Side-chain changes in an antibody Fv directed at a DUF4326 domain-containing protein

The target is a DUF4326 domain-containing protein from Actinomycetes, with the sequence: MMAKRIQMSRQHPWRADNPDAVRVDRNTKWGNPFRVGVNAFNRANAVDQFREMVMRPGRSFGGFREQVRTDLAGRDLACWCPLDQPRHADVLLEIANS

The starting antibody Fv has the sequence: VH: EVQLQESGAELMKPGASVKISCKATGYSLTPFFIEWIKQRPGHSLEWIGEIILWFDKIYYNEKVKGKVTFTADASSNTAYMQLSSLTSEDSAVYYCARGVSPIAYWGQGTTLTVSS VL: DIELTQSPATLSVTPGDSVSLSCRASQSVSNYLHWYQQKSHESPRLLIKYANKLHSGIPSRFSGSGSGTDFTLSINSVETEDFGVYFCQQEISDEYTFGGGTKLDIK

Predicted starting complex, target first:
Amino acid sequence: MMAKRIQMSRQHPWRADNPDAVRVDRNTKWGNPFRVGVNAFNRANAVDQFREMVMRPGRSFGGFREQVRTDLAGRDLACWCPLDQPRHADVLLEIANS
Amino acid sequence: EVQLQESGAELMKPGASVKISCKATGYSLTPFFIEWIKQRPGHSLEWIGEIILWFDKIYYNEKVKGKVTFTADASSNTAYMQLSSLTSEDSAVYYCARGVSPIAYWGQGTTLTVSS
Amino acid sequence: DIELTQSPATLSVTPGDSVSLSCRASQSVSNYLHWYQQKSHESPRLLIKYANKLHSGIPSRFSGSGSGTDFTLSINSVETEDFGVYFCQQEISDEYTFGGGTKLDIK
């Protein structure tokens, strides 16, 4: 079974349809601190910067990656971004399920 | 584009303290690693340490513990390095640098001269 | 600390020559090895990241290879703006270290 991204919506009951999904938006510890127009050029750049940050070797992010594996493996990840666009949740899925 | 601007050259006496600033323009410092690097004339680059505001973390090279203090002010988008108890061995160019991984963007350097 | 030993210390070449610069680590750094160029009176500039990935805006005549402990920076057809000092840097440990540098001089 392949874990996937879920798009959050205020108009649709996404949590009822996906009761085991974990939120990874900016209001969670899993959020991407890189925002378009603030510290990123576009969404792809924001995701690339997130990847480079969380993949940094050594103890600073080894513990973060281990927490991602412990808490997120096999879980669907919910964020606001449309599913057809790149998102930092894709990086989290990669870490959690590798 | 990210730019890091450091404070100007400093001429200091032994025993004094100095605070070097590193102001980022174009982007917020908050999610970035700010690295501090020392280069004495004719020598290689020496990593002093880093500050990461987003995670409230500071790491010092063990060789400089007690000599160096990092701070930052998110509202002014500026990082600082304070050197205390200056000696002639502290005479060097000091860089602030930034990168998510690896170190990619460098300030212009601050020349510190410690002379009697 | 992980020591990075660069060789040669100085390399004298004529523009148009192709050169290779060596960096050897005292223990494995996997592919967490980066290359920087520093011209006289300038800040370092990132050239190669993760052993073999060209940084954005760097000319394709620069390339990197190696993994583990032995790394090479290659410059195909050196240009006059390439003269300066080249440093390798490891990012695998929590205390980053740089090599002693290789000075690329005009012959």

Every structure described here, and every gain, loss or absence of effect, is computed rather than measured.

When introduced into the starting design, H:P102V is predicted to improve binding. (H: and L: mark the binder's heavy and light chains, each numbered sequentially, and target residues carry no prefix.) The starting design has no reliable placement on the target, whereas the mutant docks with H:Val102 of CDR-H3 just grazing the helical Glu52. Replacing proline frees the backbone and restores an amide hydrogen, which may matter more than so slight a contact. This mutant becomes the reference, the design on which further changes are made.

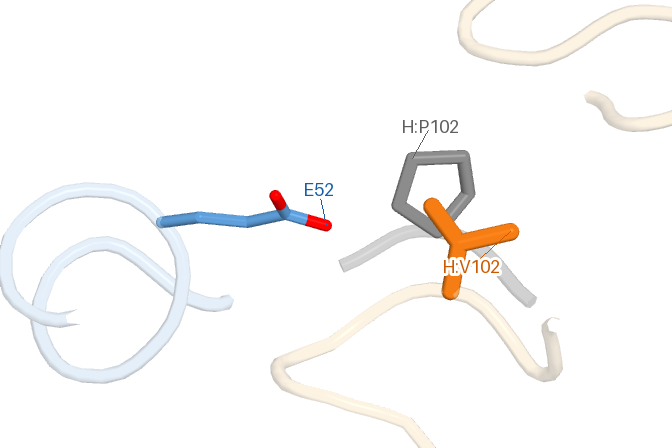
H:P102V beside target Glu52, with the old side chain in gray, the new one in orange and the target in blue. Only one of the repeated predictions is pictured each time, with dashes for its possible hydrogen bonds; the text counts only contacts that most of the models share.

In this model, H:Y27N+H:S101D appears to leave the Fv far worse at binding. In the reference, H:Tyr27 of CDR-H1 only brushes Val38, while H:Ser101 of CDR-H3 rests against Glu52 and Arg56. The mutant cannot be placed with confidence and is discarded. Repulsion between the new aspartate and Glu52 is plausible, although the two changes are not separated.

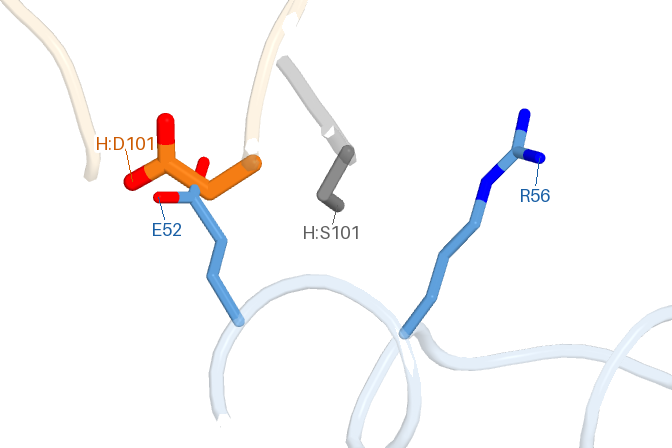
H:S101D laid onto the reference pose, with target Glu52 and Arg56.

For the H:V100E mutant, the prediction is much weaker binding. H:Val100 of CDR-H3 sits among Phe34, Gln49, Glu52 and Met53, and with glutamate there no dependable complex forms. This partly nonpolar site probably cannot accommodate a longer, charged side chain, particularly beside another carboxylate. Valine is retained.

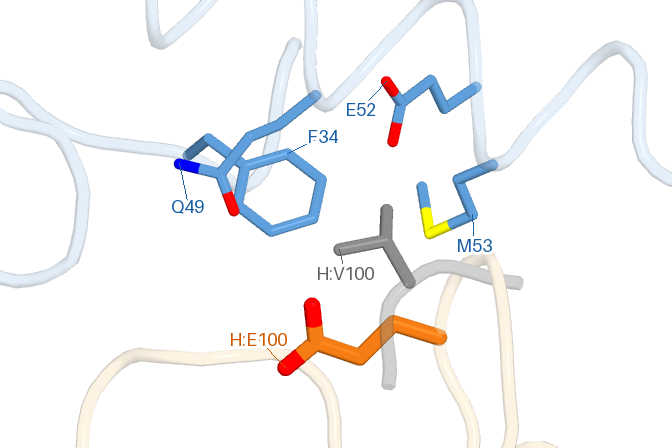
H:V100E among target Phe34, Gln49, Glu52 and Met53.

Introducing H:P31R+H:F55V greatly impairs predicted binding. In the reference, H:Pro31 of CDR-H1 lies against Pro33 and Phe34, and H:Phe55 of CDR-H2 against Met53, Phe61 and Phe64. The mutant has no settled binding mode and is rejected. A long, charged arginine may suit the nonpolar Pro33 and Phe34 poorly, but a contribution from the valine cannot be excluded.

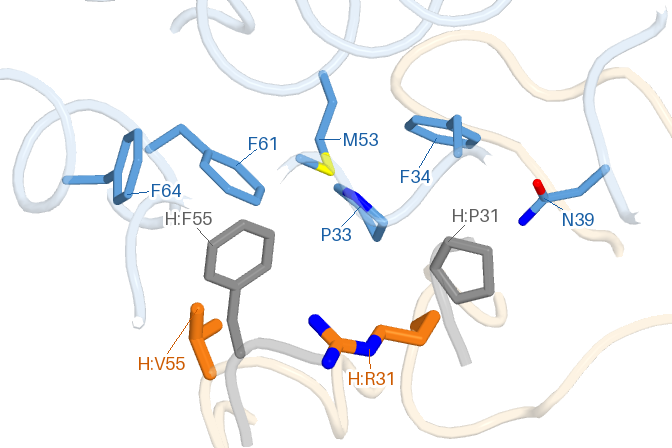
H:P31R+H:F55V with target Pro33, Phe34, Asn39, Met53, Phe61 and Phe64.

As modelled, L:Y32K+L:Y96G leaves the Fv a far poorer binder. L:Tyr32 of CDR-L1 originally covers Pro57, and L:Tyr96 of CDR-L3 lies along Arg56 and hydrogen bonds to it. With both rings gone, the position of the Fv becomes uncertain. Aromatic faces pair well with proline, so uncovering Pro57 may be part of the cost. The reference stands.

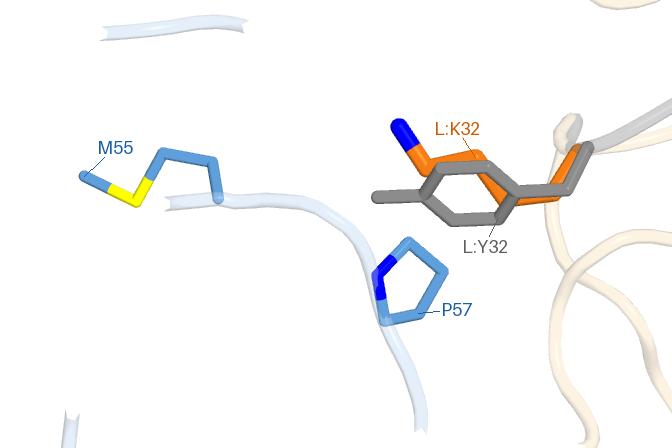
L:Y32K near target Met55 and Pro57.

The H:F55Y mutant is expected to bind about as well as the reference. Tyrosine preserves the contacts with Phe61 and Phe64 but gives up the one with Met53. This suggests that the hydroxyl is tolerated and that reaching Met53 from this position matters little. The change is not adopted.

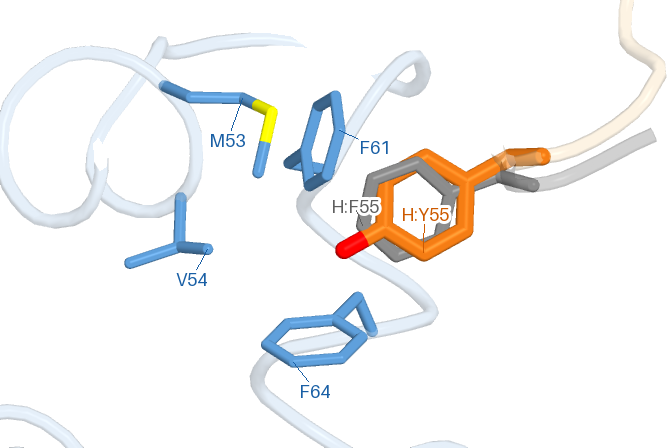
H:F55Y with target Met53, Val54, Phe61 and Phe64.

When made together, H:Y27M+H:Y59A are predicted to impair binding. H:Met27 trades a marginal contact with Val38 for packing against Asn39. In CDR-H2, H:Ala59 no longer reaches the target, where the tyrosine met Ser60, although H:Ile52 gains a contact with Phe61. The loss at Ser60 may outweigh these gains, but either change could be responsible, and neither is kept.

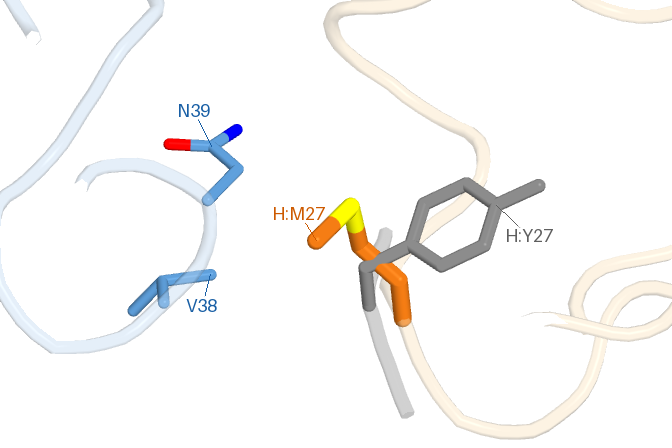
H:Y27M beside target Val38 and Asn39.

In the model, H:W54Y+L:Y96K appears to make the Fv better at binding. H:Tyr54 of CDR-H2 rests on Pro33, as the tryptophan did. L:Lys96 forfeits the hydrogen bond and packing with Arg56 and places a like charge near it, so the local contacts do not explain the gain. Elsewhere, H:Tyr27 now packs against Val38, H:Pro31 against Asn39 and H:Phe33 against Ser60, which may reflect a small reseating of the Fv. Both changes enter the reference.

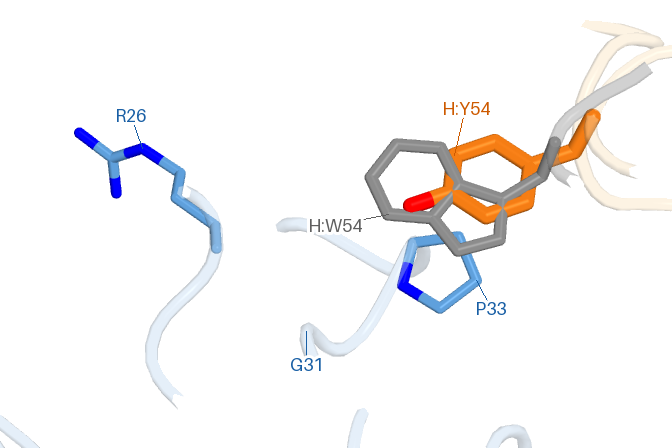
H:W54Y with target Arg26, Gly31 and Pro33.

For H:V102F+L:Y32R, the computed result is much weaker binding. In the current reference H:Val102 makes a backbone hydrogen bond to Glu52, a residue that phenylalanine scarcely touches. L:Arg32 still meets Pro57, but the three contacts just gained disappear, while H:Phe33 picks up Met53. The bulky ring may displace CDR-H3, or arginine may substitute poorly for tyrosine over proline. The mutant is set aside.

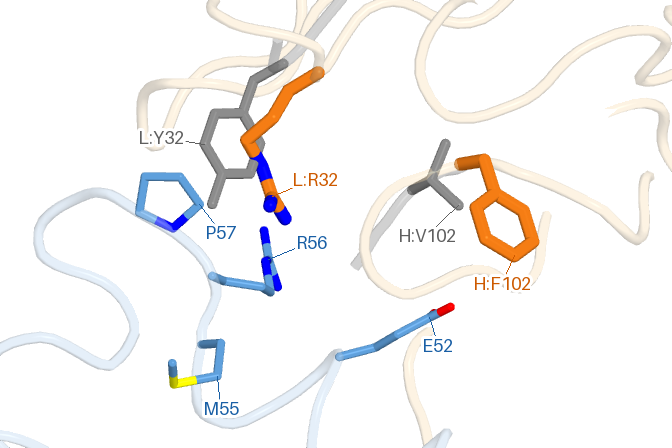
H:V102F+L:Y32R with target Glu52, Met55, Arg56 and Pro57.

Placed in the reference, H:Y27R+H:S101N lowers predicted affinity. H:Arg27 keeps none of the tyrosine's contacts with Val38, Asn39 and Phe41. H:Asn101 still touches Glu52 but leaves Arg56, and the backbone hydrogen bonds from both H:Ser101 and H:Val102 to Glu52 are lost. H:Pro31 also leaves Pro33, and H:Phe33 moves from Ser60 to Met53. Disturbance of either loop could account for the result, and the reference is unchanged.

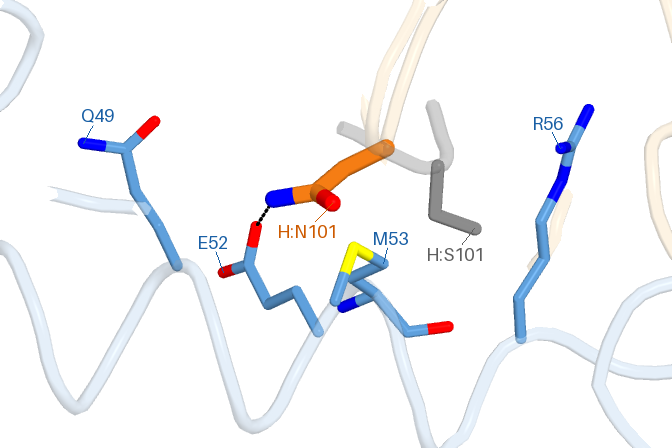
H:S101N among target Gln49, Glu52, Met53 and Arg56.

According to the model, H:F32Y+L:I92K leaves the Fv a better binder. H:Tyr32 of CDR-H1 keeps its ring against Phe34 and Asn39, and adds hydrogen bonds to Gln49 and the backbone of Asn39. L:Lys92 of CDR-L3 touches Pro57 more lightly than isoleucine did. Meanwhile H:Pro31 loses Asn39, and H:Phe33 exchanges Ser60 for Met53. The new hydrogen bonds offer a plausible explanation, though neither change is tested alone. Both are carried forward.

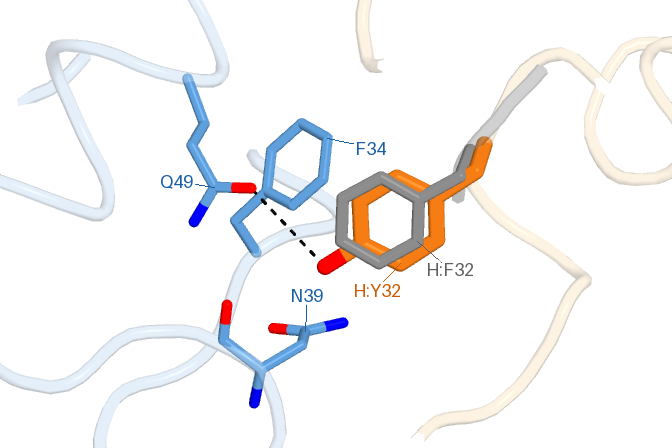
H:F32Y with target Phe34, Asn39 and Gln49.

The prediction for H:S101T+L:Y32I is that it binds far more weakly. The changes affect the serine lying against Glu52 and Arg56 and the tyrosine over Pro57, and no trustworthy arrangement of the complex remains. Together with the aspartate and asparagine mutants, this suggests little spare room at H:Ser101, although each of the three carries a second change. The mutant is discarded.

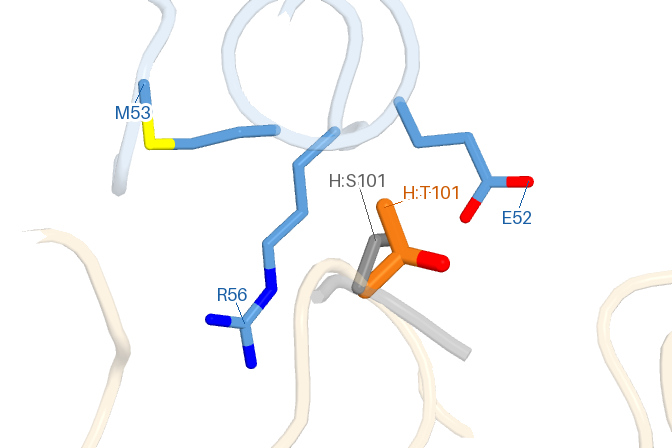
H:S101T beside target Glu52, Met53 and Arg56.

When introduced alone, H:F55N improves predicted binding. By this stage H:Phe55 packs only against Phe61, and asparagine merely skims Ser60 and Phe61. The contacts do not account for the gain, though a small polar residue may suit what is probably a partly exposed position. The result also suggests that losing this ring was not in itself what undid H:P31R+H:F55V. The mutant becomes the reference.

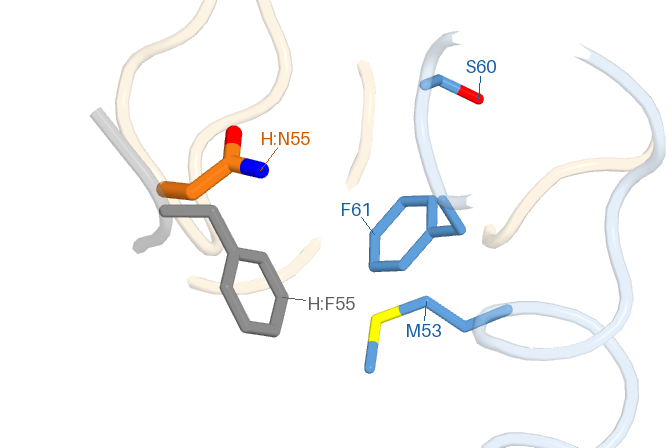
H:F55N with target Met53, Ser60 and Phe61.

In this model, H:V100T+L:D94Q appears to weaken binding. H:Thr100 keeps Phe34 and hydrogen bonds to Glu52, but loses the valine's packing with Gln49, Glu52 and Met53. In CDR-L3, L:Gln94 retains the packing against Arg59 and the hydrogen bond to its backbone, and adds one to the backbone of Ser60, but cannot form the aspartate's salt bridge with Arg59. The added hydrogen bonds apparently do not repay the lost packing and charge pairing, and neither change is kept.

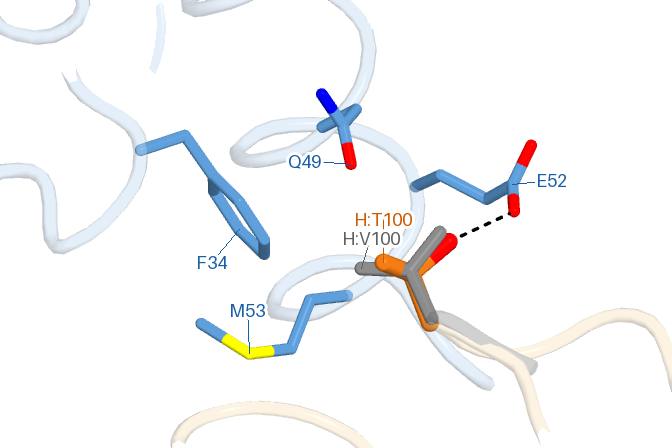
H:V100T among target Phe34, Gln49, Glu52 and Met53.

For the L:Y50L mutant, computed binding is about the same. L:Tyr50 of CDR-L2 only grazes Glu52, and leucine makes no lasting contact. A salt bridge appears between L:Lys49 and Glu52, along with a hydrogen bond from H:Ser101 to the Glu52 backbone, without net benefit. The position seems peripheral, and tyrosine stays.

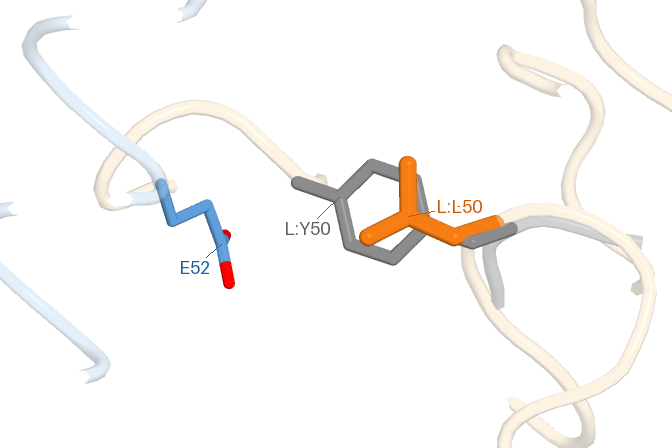
L:Y50L near target Glu52.

Introducing L:N31I has essentially no effect on predicted binding. Neither asparagine nor isoleucine at this CDR-L1 position engages the target steadily, which probably explains the tolerance. H:Tyr27 gains a contact with Asn39 to no evident advantage, and the reference is retained.

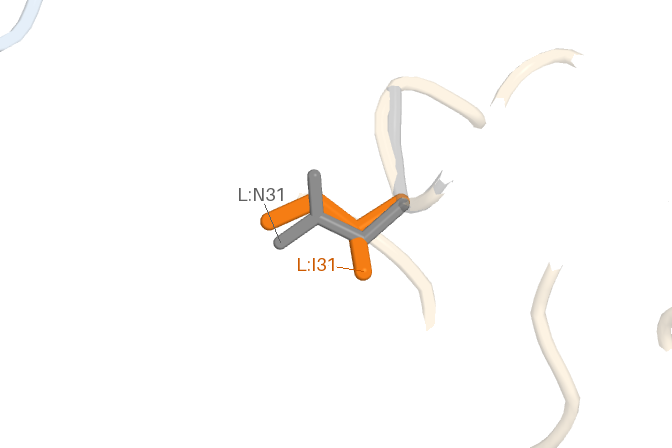
L:N31I, with no target residue close enough to be drawn.

As modelled, H:I52N leaves the Fv worse at binding. H:Ile52 of CDR-H2 packs against Phe61, whereas asparagine makes only glancing contact with Ser60 and Phe61. H:Glu50 gains a hydrogen bond to Ser60 and H:Phe33 shifts there from Met53, while H:Tyr32 loses its packing with Asn39. Phe61 thus seems to need a nonpolar partner at this position, and the change is rejected.

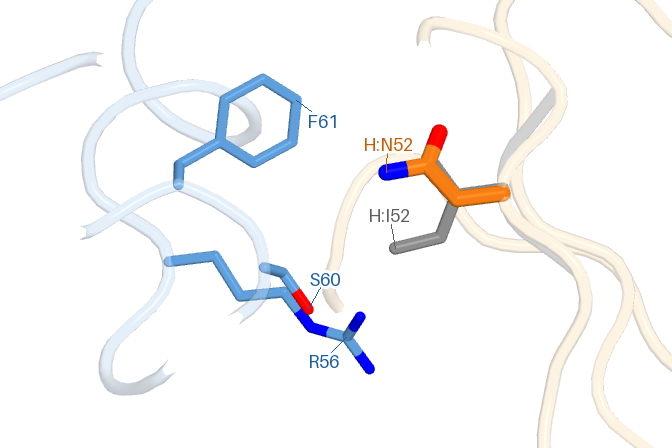
H:I52N with target Arg56, Ser60 and Phe61.

The best design overall carries H:F32Y+H:W54Y+H:F55N+H:P102V+L:I92K+L:Y96K. It has a confidently modelled interface and is predicted to bind far better than the starting design. Its sequence is: VH: EVQLQESGAELMKPGASVKISCKATGYSLTPYFIEWIKQRPGHSLEWIGEIILYNDKIYYNEKVKGKVTFTADASSNTAYMQLSSLTSEDSAVYYCARGVSVIAYWGQGTTLTVSS VL: DIELTQSPATLSVTPGDSVSLSCRASQSVSNYLHWYQQKSHESPRLLIKYANKLHSGIPSRFSGSGSGTDFTLSINSVETEDFGVYFCQQEKSDEKTFGGGTKLDIK

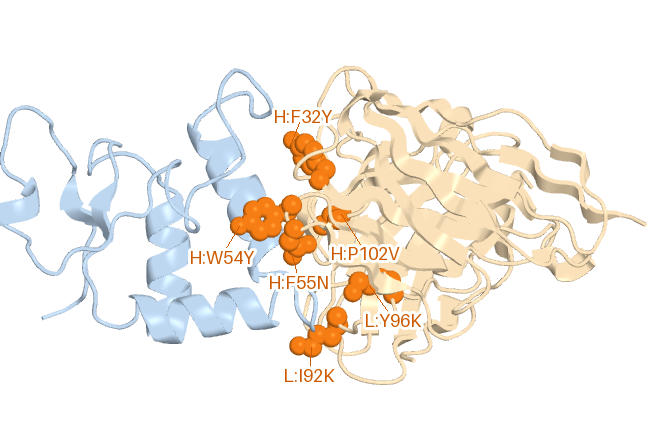
The final complex, with the target in pale blue, the binder in pale orange and the side chains that differ from the start as orange spheres.

The predictions favor a binder that covers the target's Pro33, Phe34, Met53 and Phe61 with nonpolar side chains. Single changes support a compact hydrophobic residue at H:Val100 and an aliphatic one at H:Ile52, and H:Pro31, H:Phe33 and H:Tyr54 complete this surface. At its edge, H:Tyr32 combines ring packing with hydrogen bonds to Asn39 and Gln49. In CDR-H3, the small H:Ser101 and the modestly sized H:Val102 are favored, both making backbone hydrogen bonds to Glu52.

Along the target's basic loop, the favored design supplies acidic partners: H:Glu35, H:Glu50 and L:Glu91 for Arg56, and L:Asp94 for Arg59. The three glutamates are never varied, but may explain why L:Lys96 is tolerated near Arg56. The same loop is met by aromatic rings, L:Tyr32 at Pro57 and H:Tyr59 at Arg59 and Ser60, whereas the polar H:Asn55 is preferred to phenylalanine.

The predictions argue most directly against a negative charge in place of H:Val100, a polar residue in place of H:Ile52 and proline in place of H:Val102. On the less certain evidence of paired changes, they also discourage enlarging H:Ser101 or H:Val102, replacing H:Pro31 or L:Tyr32, truncating H:Tyr59 and neutralizing L:Asp94.